Scientist: The target is an HPt domain-containing protein from Flavobacteriaceae: MEQPNLNYVHKLADGNTEFLNQFISIIKSEFPEENETYINAVNAKDNKASAEIVHKLKHKFNILGLEKAYGLAVTYEEQLLKGTYDLHTEFKLILEKITTYLKTI

The starting binder is an antibody Fv: VH: EVQLVQSGAEVKKPGESLRISCKGSGYTFSKHFIEWVRQMPGKGLEWMGDIYSLRGVITYSPSFQGHVTISADKSISTAYLQWSSLKASDTAMYYCARPNRNYRLAFAYWGQGTLVTVSS VL: DIVMTQTPLSLPVTPGEPASISCKSSQSLFHDMLGLEMLTWYLQKPGQSPQLLIYWASNRLSGVPDRFSGSGSGTDFTLKISRVEAEDVGVYYCQNILIWYTTFGQGTKLEIK

Computed backbone of the complex, before any changes:
């Protein structure tokens, strides 16, 4: 099972430590609000809002090196636009894994 | 000035081993990724994988996983691409390249290439 | 993963005439967090290594002549040369740099006819 990591962030930083630290700080600042937005949108069964936040979250999955999660999010975004929430439980587990990981960095 | 200088052309037989090199200069080698790209004769570019030697991160394209080994020796600013048993289908030009932060992962710097010919 | 499809694969052009190369990706290359179209163009001149021309779909690398321009978004991208010169001969590649498993288009061979 894949694990979150900062390899993509290191590649973007390309040896710049200040950029690296600032980018990590942005992820840690934005993700909790995006997670809450996801839960609220799904609880409201708001198809557009749910798909919109999943779209944002998938790019955080990409940044955190979660390639399988990114692929799942691509599929889930399309399903949400059609009102299908079948991947919610799996998606929520990914969000919980990221929450735990961000506390360690 | 950032430069990537690759080892010279190789002529090998099927079943032989080979290691080719890419030496980086003009920057702190270990803090930057090195990409490997294959170009078969008359064909396009194929990304093979990369290495980030500071943290020991190696990633392979699924098409190349298990077929080559990527490594580096950061003490001499050199990345390697290695085969344990060459096949005729490994005949290709092999490039190393380096992304640059200013271009968000675009391969800004390229080595001159190493031609590997595998034939009986 | 992301498939990059270039058209045409062969492009004979009379010097001084325009050229246009299409690149289509199987998924959007817009990165919402970075705010960038993660598409790159390279030129490989005969006997040479590839060289970076355009990054983020439309940004010319310093030193690249202004007759080269990139455009497009999402899944559809175009490289244009307003007036082809003899030195522009070679194979043009687009590249997805959105995901780690980066992929190239098949290449478009530009030739003087």
């Amino acid at each position: 099972m894949e694990q979150p990591n900062l390899n993509y962030v290191h590649k973007l930083a390309d040896g710049n430590t200040e950029f690296l630290n600032q980018f990590i700080s942005i992820i840690k600042s934005e993700f909790p609000e995006e997670n809450e937005t996801y839960i609220n949108a799904v609880n409201a069964k708001d198809n557009k809002a749910s798909a919109e936040i999943v779209h944002k979250l998938k790019h955080k999955f990409n940044i955190l090196g979660l390639e399988k999660a990114y692929g799942l999010a691509v599929t889930y975004e399309e399903q949400l636009l059609k009102g299908t929430y079948d991947l919610h439980t799996e998606f929520k587990l990914i969000l919980e894994k990221i929450t735990t990981y961000l506390k360690t960095i | 000035e950032v430069q990537l200088v690759q080892s010279g052309a190789e002529v090998k037989k099927p079943g032989e081993s080979l290691r080719i090199s890419c030496k980086g200069s003009g920057y702190t080698f270990s803090k930057h990724f090195i990409e490997w790209v294959r170009q078969m004769p008359g064909k396009g570019l194929e990304w093979m994988g990369d290495i980030y030697s500071l943290r020991g991160v190696i990633t392979y394209s699924p098409s190349f996983q298990g077929h080559v080994t990527i490594s580096a020796d950061k003490s001499i600013s050199t990345a390697y691409l290695q085969w344990s048993s060459l096949k005729a289908s490994d005949t290709a030009m092999y490039y190393c390249a380096r992304p640059n932060r200013n271009y968000r992962l675009a391969f800004a710097y390229w080595g001159q290439g190493t031609l590997v010919t595998v034939s009986s | 993963d992301i498939v990059m499809t270039q058209t045409p694969l062969s492009l004979p052009v009379t010097p001084g005439e325009p050229a246009s190369i299409s690149c289509k990706s199987s998924q959007s290359l817009f990165h919402d967090m970075l705010g960038l179209e993660m598409l790159t163009w390279y030129l490989q001149k005969p006997g040479q290594s590839p060289q970076l021309l355009i990054y983020w779909a439309s940004n010319r690398l310093s030193g690249v002549p202004d007759r080269f321009s990139g455009s497009g978004s999402g899944t559809d991208f175009t490289l244009k040369i307003s007036r082809v010169e003899a030195e522009d001969v070679g194979v043009y590649y687009c590249q997805n740099i959105l995901i780690w498993y980066t992929t190239f288009g098949q290449g478009t061979k530009l030739e003087i006819k």

Where do they meet?

Colleague: On a mostly helical surface. Target Lys11 forms salt bridges with VH Glu35 and Asp50, and target Asp14, in a loop, pairs with VH Arg98. VL Met33 lies against target Phe23, Ile27, Lys60 and Ile63. All structures and outcomes here are computed predictions, not measurements. Numbering runs sequentially along each chain, and "the template" means the best design so far.

Scientist: Does VL D32E, in CDR-L1, weaken or strengthen the association?

Colleague: Neither, by prediction, so the template stays. Glutamate reaches target His55 and still touches His59, but the backbone hydrogen bond to His59 goes. VL His31 also loses its contacts with target His59 and Asn62, so gains and losses may cancel.

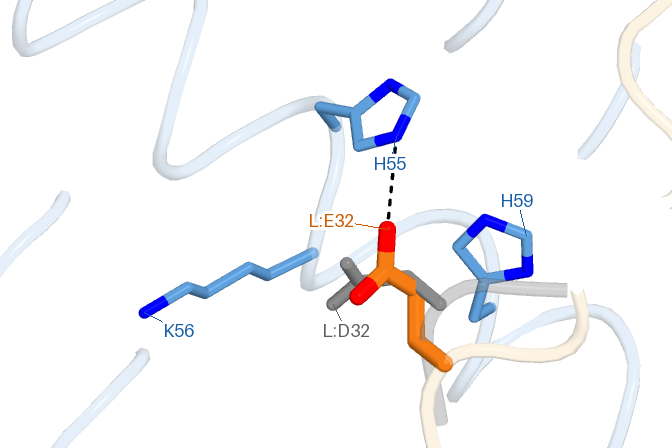
VL D32E near target His55, Lys56 and His59, with the old side chain gray, the new one orange and target residues blue. Here and below, any dashes link polar atoms that lie close in one sampled model; the text goes by what most predictions agree on, which may be fewer bonds.

Scientist: Does VH R101Y with VL D32L leave binding intact?

Colleague: Yes, and predicted binding improves, making this mutant the template. In CDR-H3, tyrosine keeps arginine's contacts with target Asp14 and Asn16 and adds Ala13 and Phe19, although VH Arg104 loses Phe19. VL Leu32 gives up the backbone hydrogen bond to target His59 but rests against both it and Lys56. More nonpolar contact plausibly helps, though neither substitution can take the credit alone.

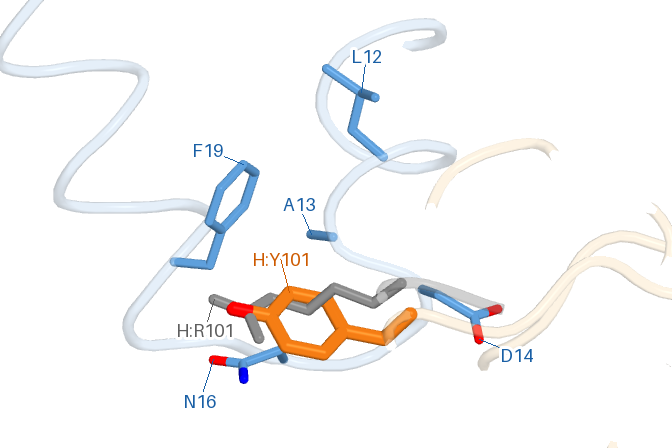
VH R101Y beside target Ala13, Asp14, Asn16 and Phe19.

Scientist: How would VH R55S with VL H31I change engagement?

Colleague: It greatly weakens predicted engagement, and both are dropped. In CDR-H2, serine loses arginine's hydrogen bond and packing with target His10, and VH Tyr52 loses that residue too. In the template, VL His31 hydrogen-bonds to target Tyr8 and touches Ile63; isoleucine, with no polar side-chain atoms, only leans on Tyr8. Either loss could matter.

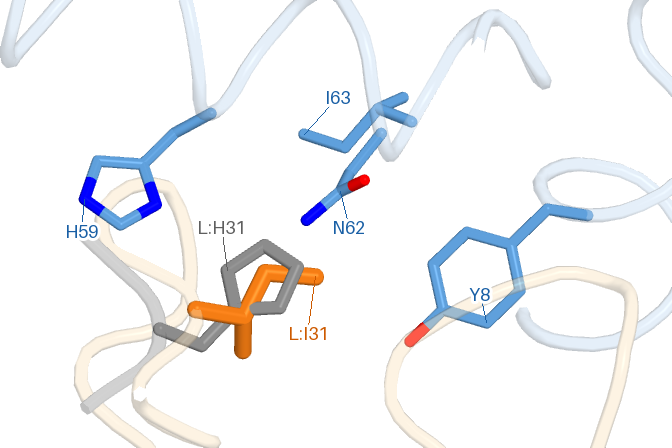
VL H31I among target Tyr8, His59, Asn62 and Ile63.

Scientist: Does VH K31D, in CDR-H1, weaken or strengthen the association?

Colleague: Neither in the model, so lysine stays. Both side chains only graze target Asp14 and Gly15, which may be why reversing the charge matters so little.

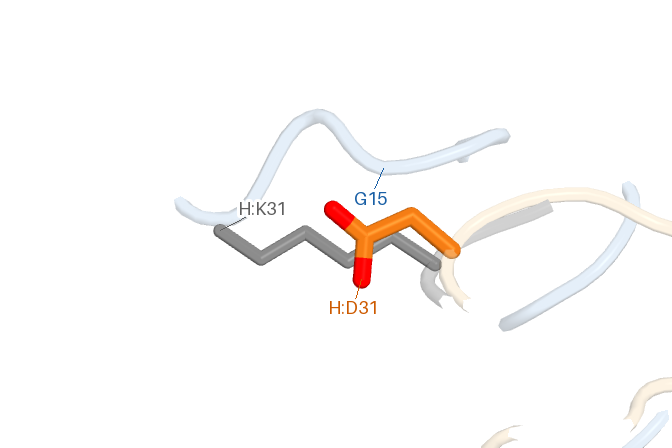
VH K31D near target Gly15.

Scientist: Does binding survive VH L105H with VL W100A?

Colleague: It is predicted to suffer, so the template stands. In CDR-H3, histidine adds hydrogen bonds to the backbone of target Lys11 and Leu12 but loses leucine's contact with Tyr8. In CDR-L3, alanine makes a backbone hydrogen bond to target Lys11 but gives up tryptophan's packing against Asn7, Tyr8 and Lys11. The new polar contacts apparently cannot repay the lost packing.

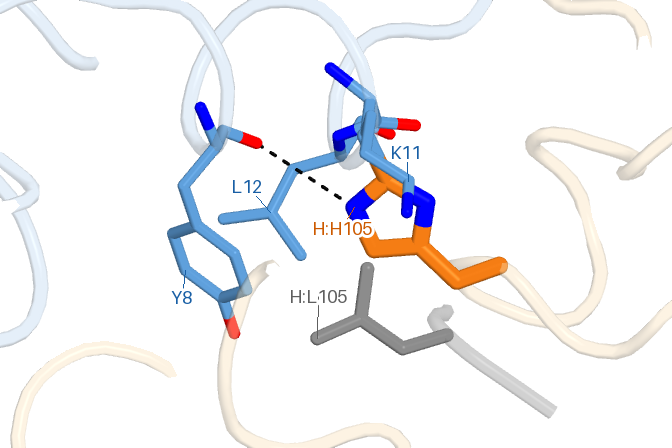
VH L105H beside target Tyr8, Lys11 and Leu12.

Scientist: How would VH H32R change engagement?

Colleague: It leaves predicted engagement unchanged and is not kept. This CDR-H1 histidine hydrogen-bonds to both the backbone and side chain of target Asp14. Arginine keeps the backbone bond and forms a salt bridge, perhaps just exchanging one good polar contact for another.

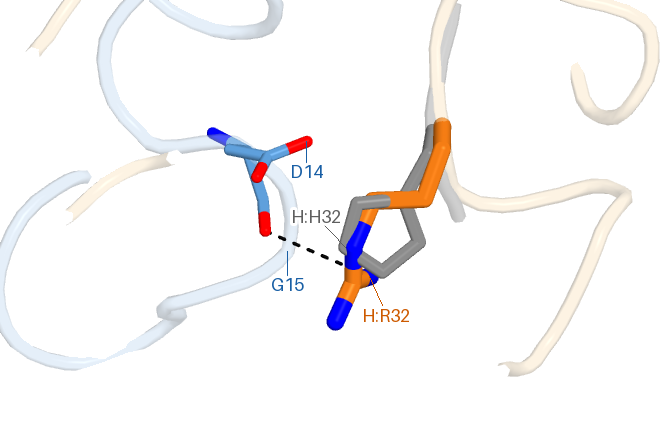
VH H32R beside target Asp14 and Gly15.

Scientist: Is the association weaker or stronger with VH V57D?

Colleague: It is predicted to be about the same, so valine remains. Either residue at this CDR-H2 position touches target Asn7, whose polar amide seems to have little preference between them.

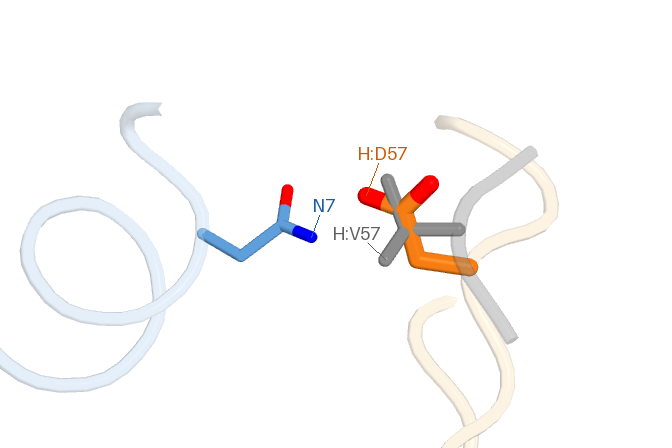
VH V57D next to target Asn7.

Scientist: Does VH R104K with VL I99T leave binding intact?

Colleague: Yes, modelled binding improves, and this becomes the template. In CDR-H3, lysine keeps the contact with target Leu12 and adds Phe19, plausibly through its flexible hydrocarbon stem. In CDR-L3, threonine loses isoleucine's contact with target Tyr70 and only brushes Tyr8 and Asn62. Meanwhile VL Met33 gains target Ile26 and Ile27. The pair may seat the binder better on the hydrophobic surface, but their shares are unknown.

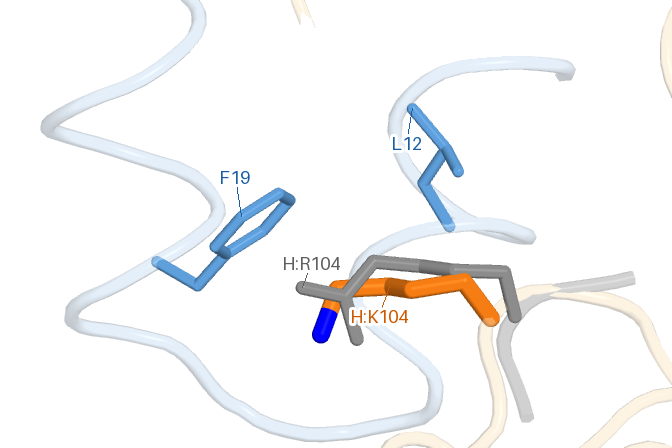
VH R104K beside target Leu12 and Phe19.

Scientist: What would VH H32N with VH N100H do to engagement?

Colleague: Predicted engagement holds level, and neither is adopted. VH Asn32 reproduces histidine's hydrogen bonds to target Asp14, as an amide often can. VH position 100, in CDR-H3, hardly reaches that aspartate with either side chain.

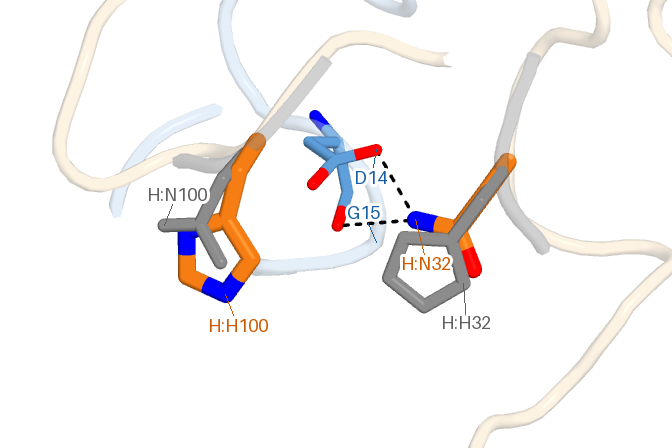
VH H32N and VH N100H near target Asp14 and Gly15.

Scientist: Does VH K31S with VH H32Y weaken or strengthen the association?

Colleague: It weakens it in the prediction, so both are discarded. VH position 31 stays peripheral, while VH Tyr32 touches target Asp14 without either of histidine's hydrogen bonds. Their loss is the likelier cause, since VH position 31 tolerates aspartate, though this mutant does not isolate it.

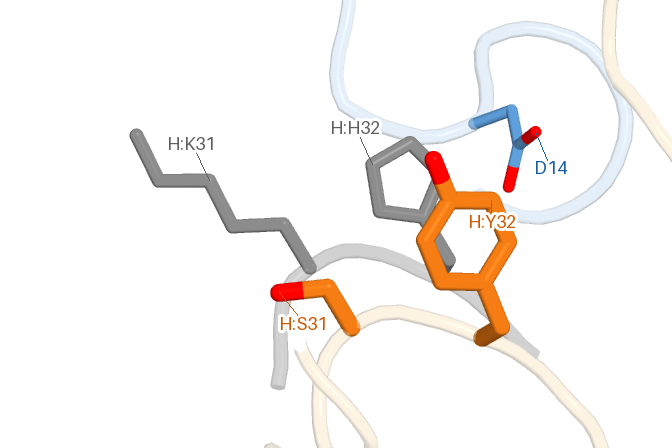
VH H32Y and VH K31S near target Asp14.

Scientist: Does VH N100S leave binding intact?

Colleague: Yes, predicted binding is essentially untouched, and the template stays. Serine, like asparagine and histidine, only skims target Asp14. VH Pro99 picks up a contact with target Lys11, to no evident benefit.

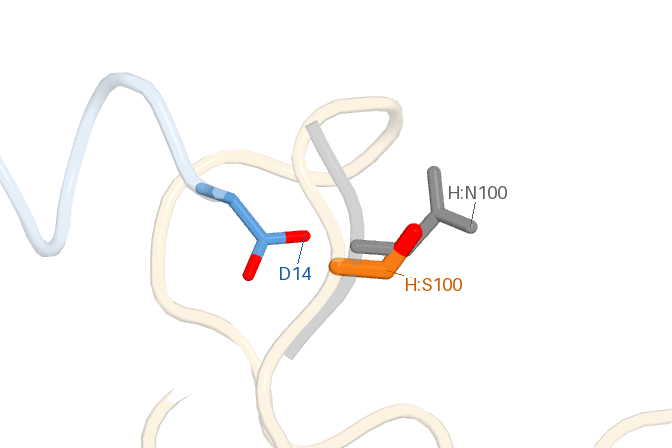
VH N100S near target Asp14.

Scientist: How would VL W100Y change engagement?

Colleague: It strengthens predicted engagement and joins the template. Tyrosine lies against target Asn7, Tyr8 and Lys11 just as tryptophan does, so the contacts do not explain the gain. The smaller aromatic side chain may simply fit better.

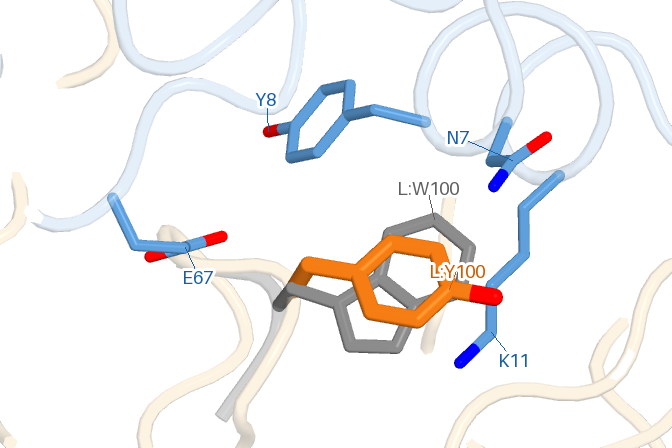
VL W100Y among target Asn7, Tyr8, Lys11 and Glu67.

Scientist: Does VL Q27R weaken or strengthen the association?

Colleague: Neither, as computed, so glutamine remains. This CDR-L1 residue swaps a contact with target Val74 for one with Tyr70, seemingly an even trade, and its new charge finds no salt bridge.

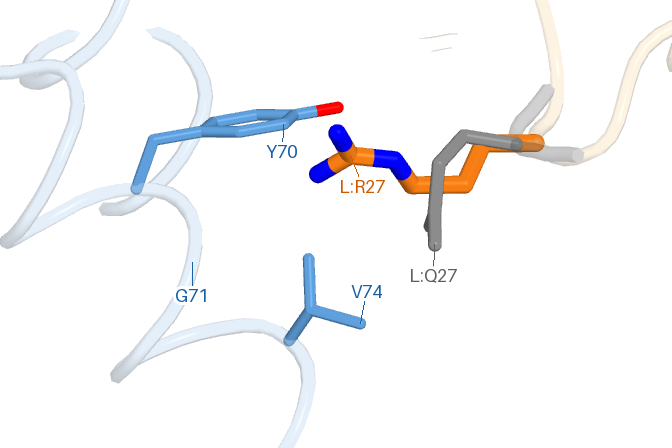
VL Q27R near target Tyr70, Gly71 and Val74.

Scientist: Is binding preserved with VL L32F and VL L98I together?

Colleague: No, the pair impairs predicted binding and is left out. Phenylalanine keeps target His59 but trades Lys56 for His55. In CDR-L3, isoleucine retains the backbone hydrogen bonds to target Tyr8 and Asn62. Elsewhere, VL Leu34 loses target Leu12. Either the bulkier ring or isoleucine's branching near the backbone could disturb the fit.

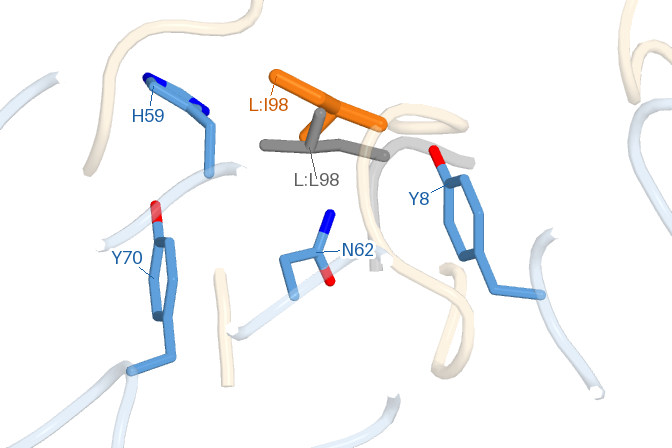
VL L98I among target Tyr8, His59, Asn62 and Tyr70.

Scientist: How would VH H32R change engagement on the present template?

Colleague: Again it makes no real predicted difference, and histidine stays. The salt bridge to target Asp14 returns, but VH Arg98 already pairs with that carboxylate, so a second positive charge may add little.

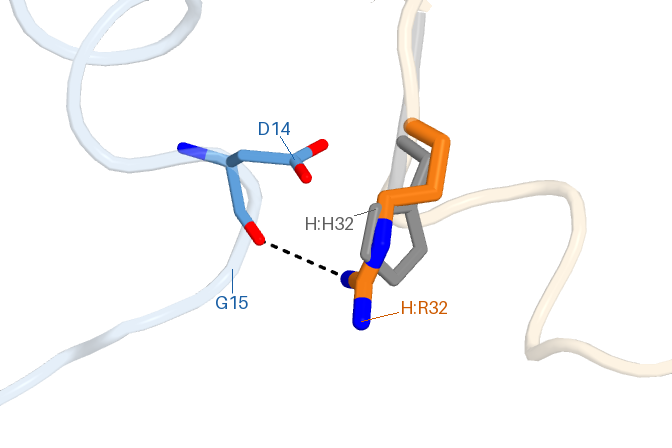
VH H32R with target Asp14 and Gly15.

Scientist: Does VH R55G weaken or strengthen the association?

Colleague: Neither is predicted, and the template is unchanged. Glycine gives up the hydrogen bond and packing with target His10, so these look dispensable. That points toward VL H31I in the large loss it shares with VH R55S, although serine and glycine need not behave alike.

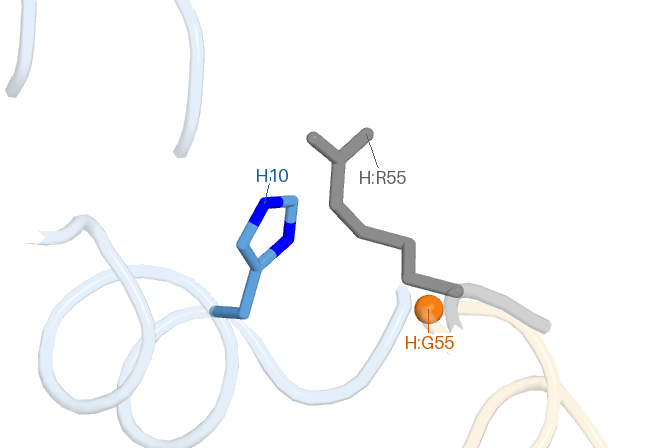
VH R55G near target His10.

Scientist: Does VL L98P leave binding intact?

Colleague: No, it severely impairs predicted binding, so leucine stays. The backbone hydrogen bond to target Tyr8 survives, but the one to Asn62 goes. Proline has no amide hydrogen to donate and restricts the backbone, which could both break that bond and reshape CDR-L3.

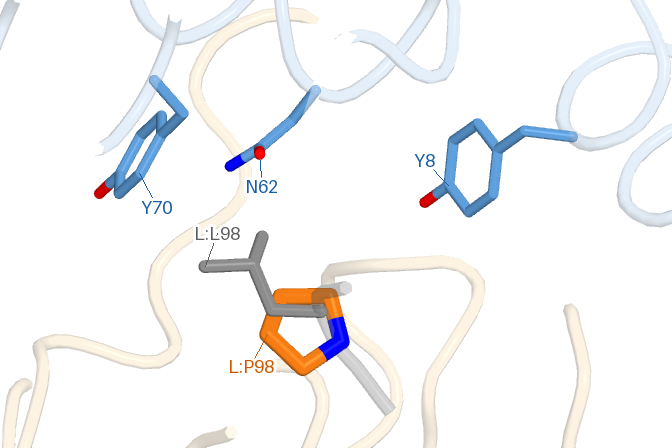
VL L98P beside target Tyr8, Asn62 and Tyr70.

Scientist: Which design comes out best overall?

Colleague: The one carrying VH R101Y and R104K with VL D32L, I99T and W100Y. It is predicted to bind far better than the start, and its interface is modelled with confidence. Its sequence is: VH: EVQLVQSGAEVKKPGESLRISCKGSGYTFSKHFIEWVRQMPGKGLEWMGDIYSLRGVITYSPSFQGHVTISADKSISTAYLQWSSLKASDTAMYYCARPNYNYKLAFAYWGQGTLVTVSS VL: DIVMTQTPLSLPVTPGEPASISCKSSQSLFHLMLGLEMLTWYLQKPGQSPQLLIYWASNRLSGVPDRFSGSGSGTDFTLKISRVEAEDVGVYYCQNILTYYTTFGQGTKLEIK

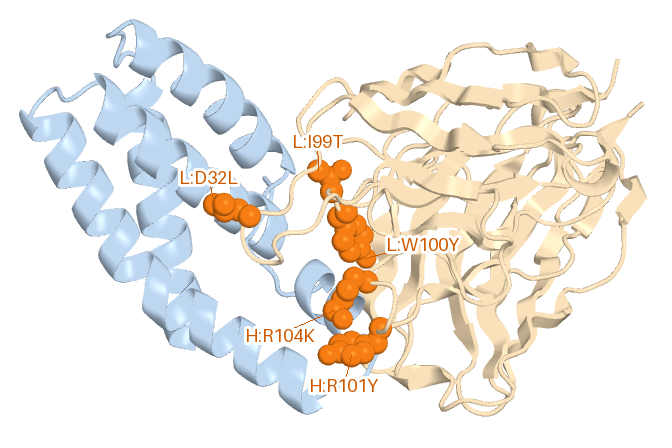
The final complex, with the target pale blue, the binder pale orange and side chains that differ from the start as orange spheres.

Scientist: What does this target want from a binder?

Colleague: The predictions favor polar anchors surrounded by well-fitted packing. Acidic VH Glu35 and Asp50 meet target Lys11, and VH Arg98 meets target Asp14, though no mutant tests those pairs. VH position 32 seems to need a hydrogen bond donor that reaches Asp14, with histidine, asparagine and arginine all serving.

For packing, they favor tyrosine over tryptophan at VL 100, against target Asn7, Tyr8 and Lys11. With support only from paired substitutions, they also favor VH Tyr101 and Lys104 around target Phe19, VL Leu32 against target Lys56 and His59, and VL Thr99. Nonpolar VL Met33 covers the patch around target Phe23, while VH 31, 55, 57 and 100 and VL 27 look tolerant.

They argue most directly against proline at VL 98, whose backbone bonds to target Tyr8 and Asn62. Less certainly, because the substitutions come in pairs, they disfavor replacing polar VL His31 with isoleucine, putting tyrosine at VH 32, combining VL Phe32 with VL Ile98, and trading the packing at VH 105 and VL 100 for hydrogen bonds.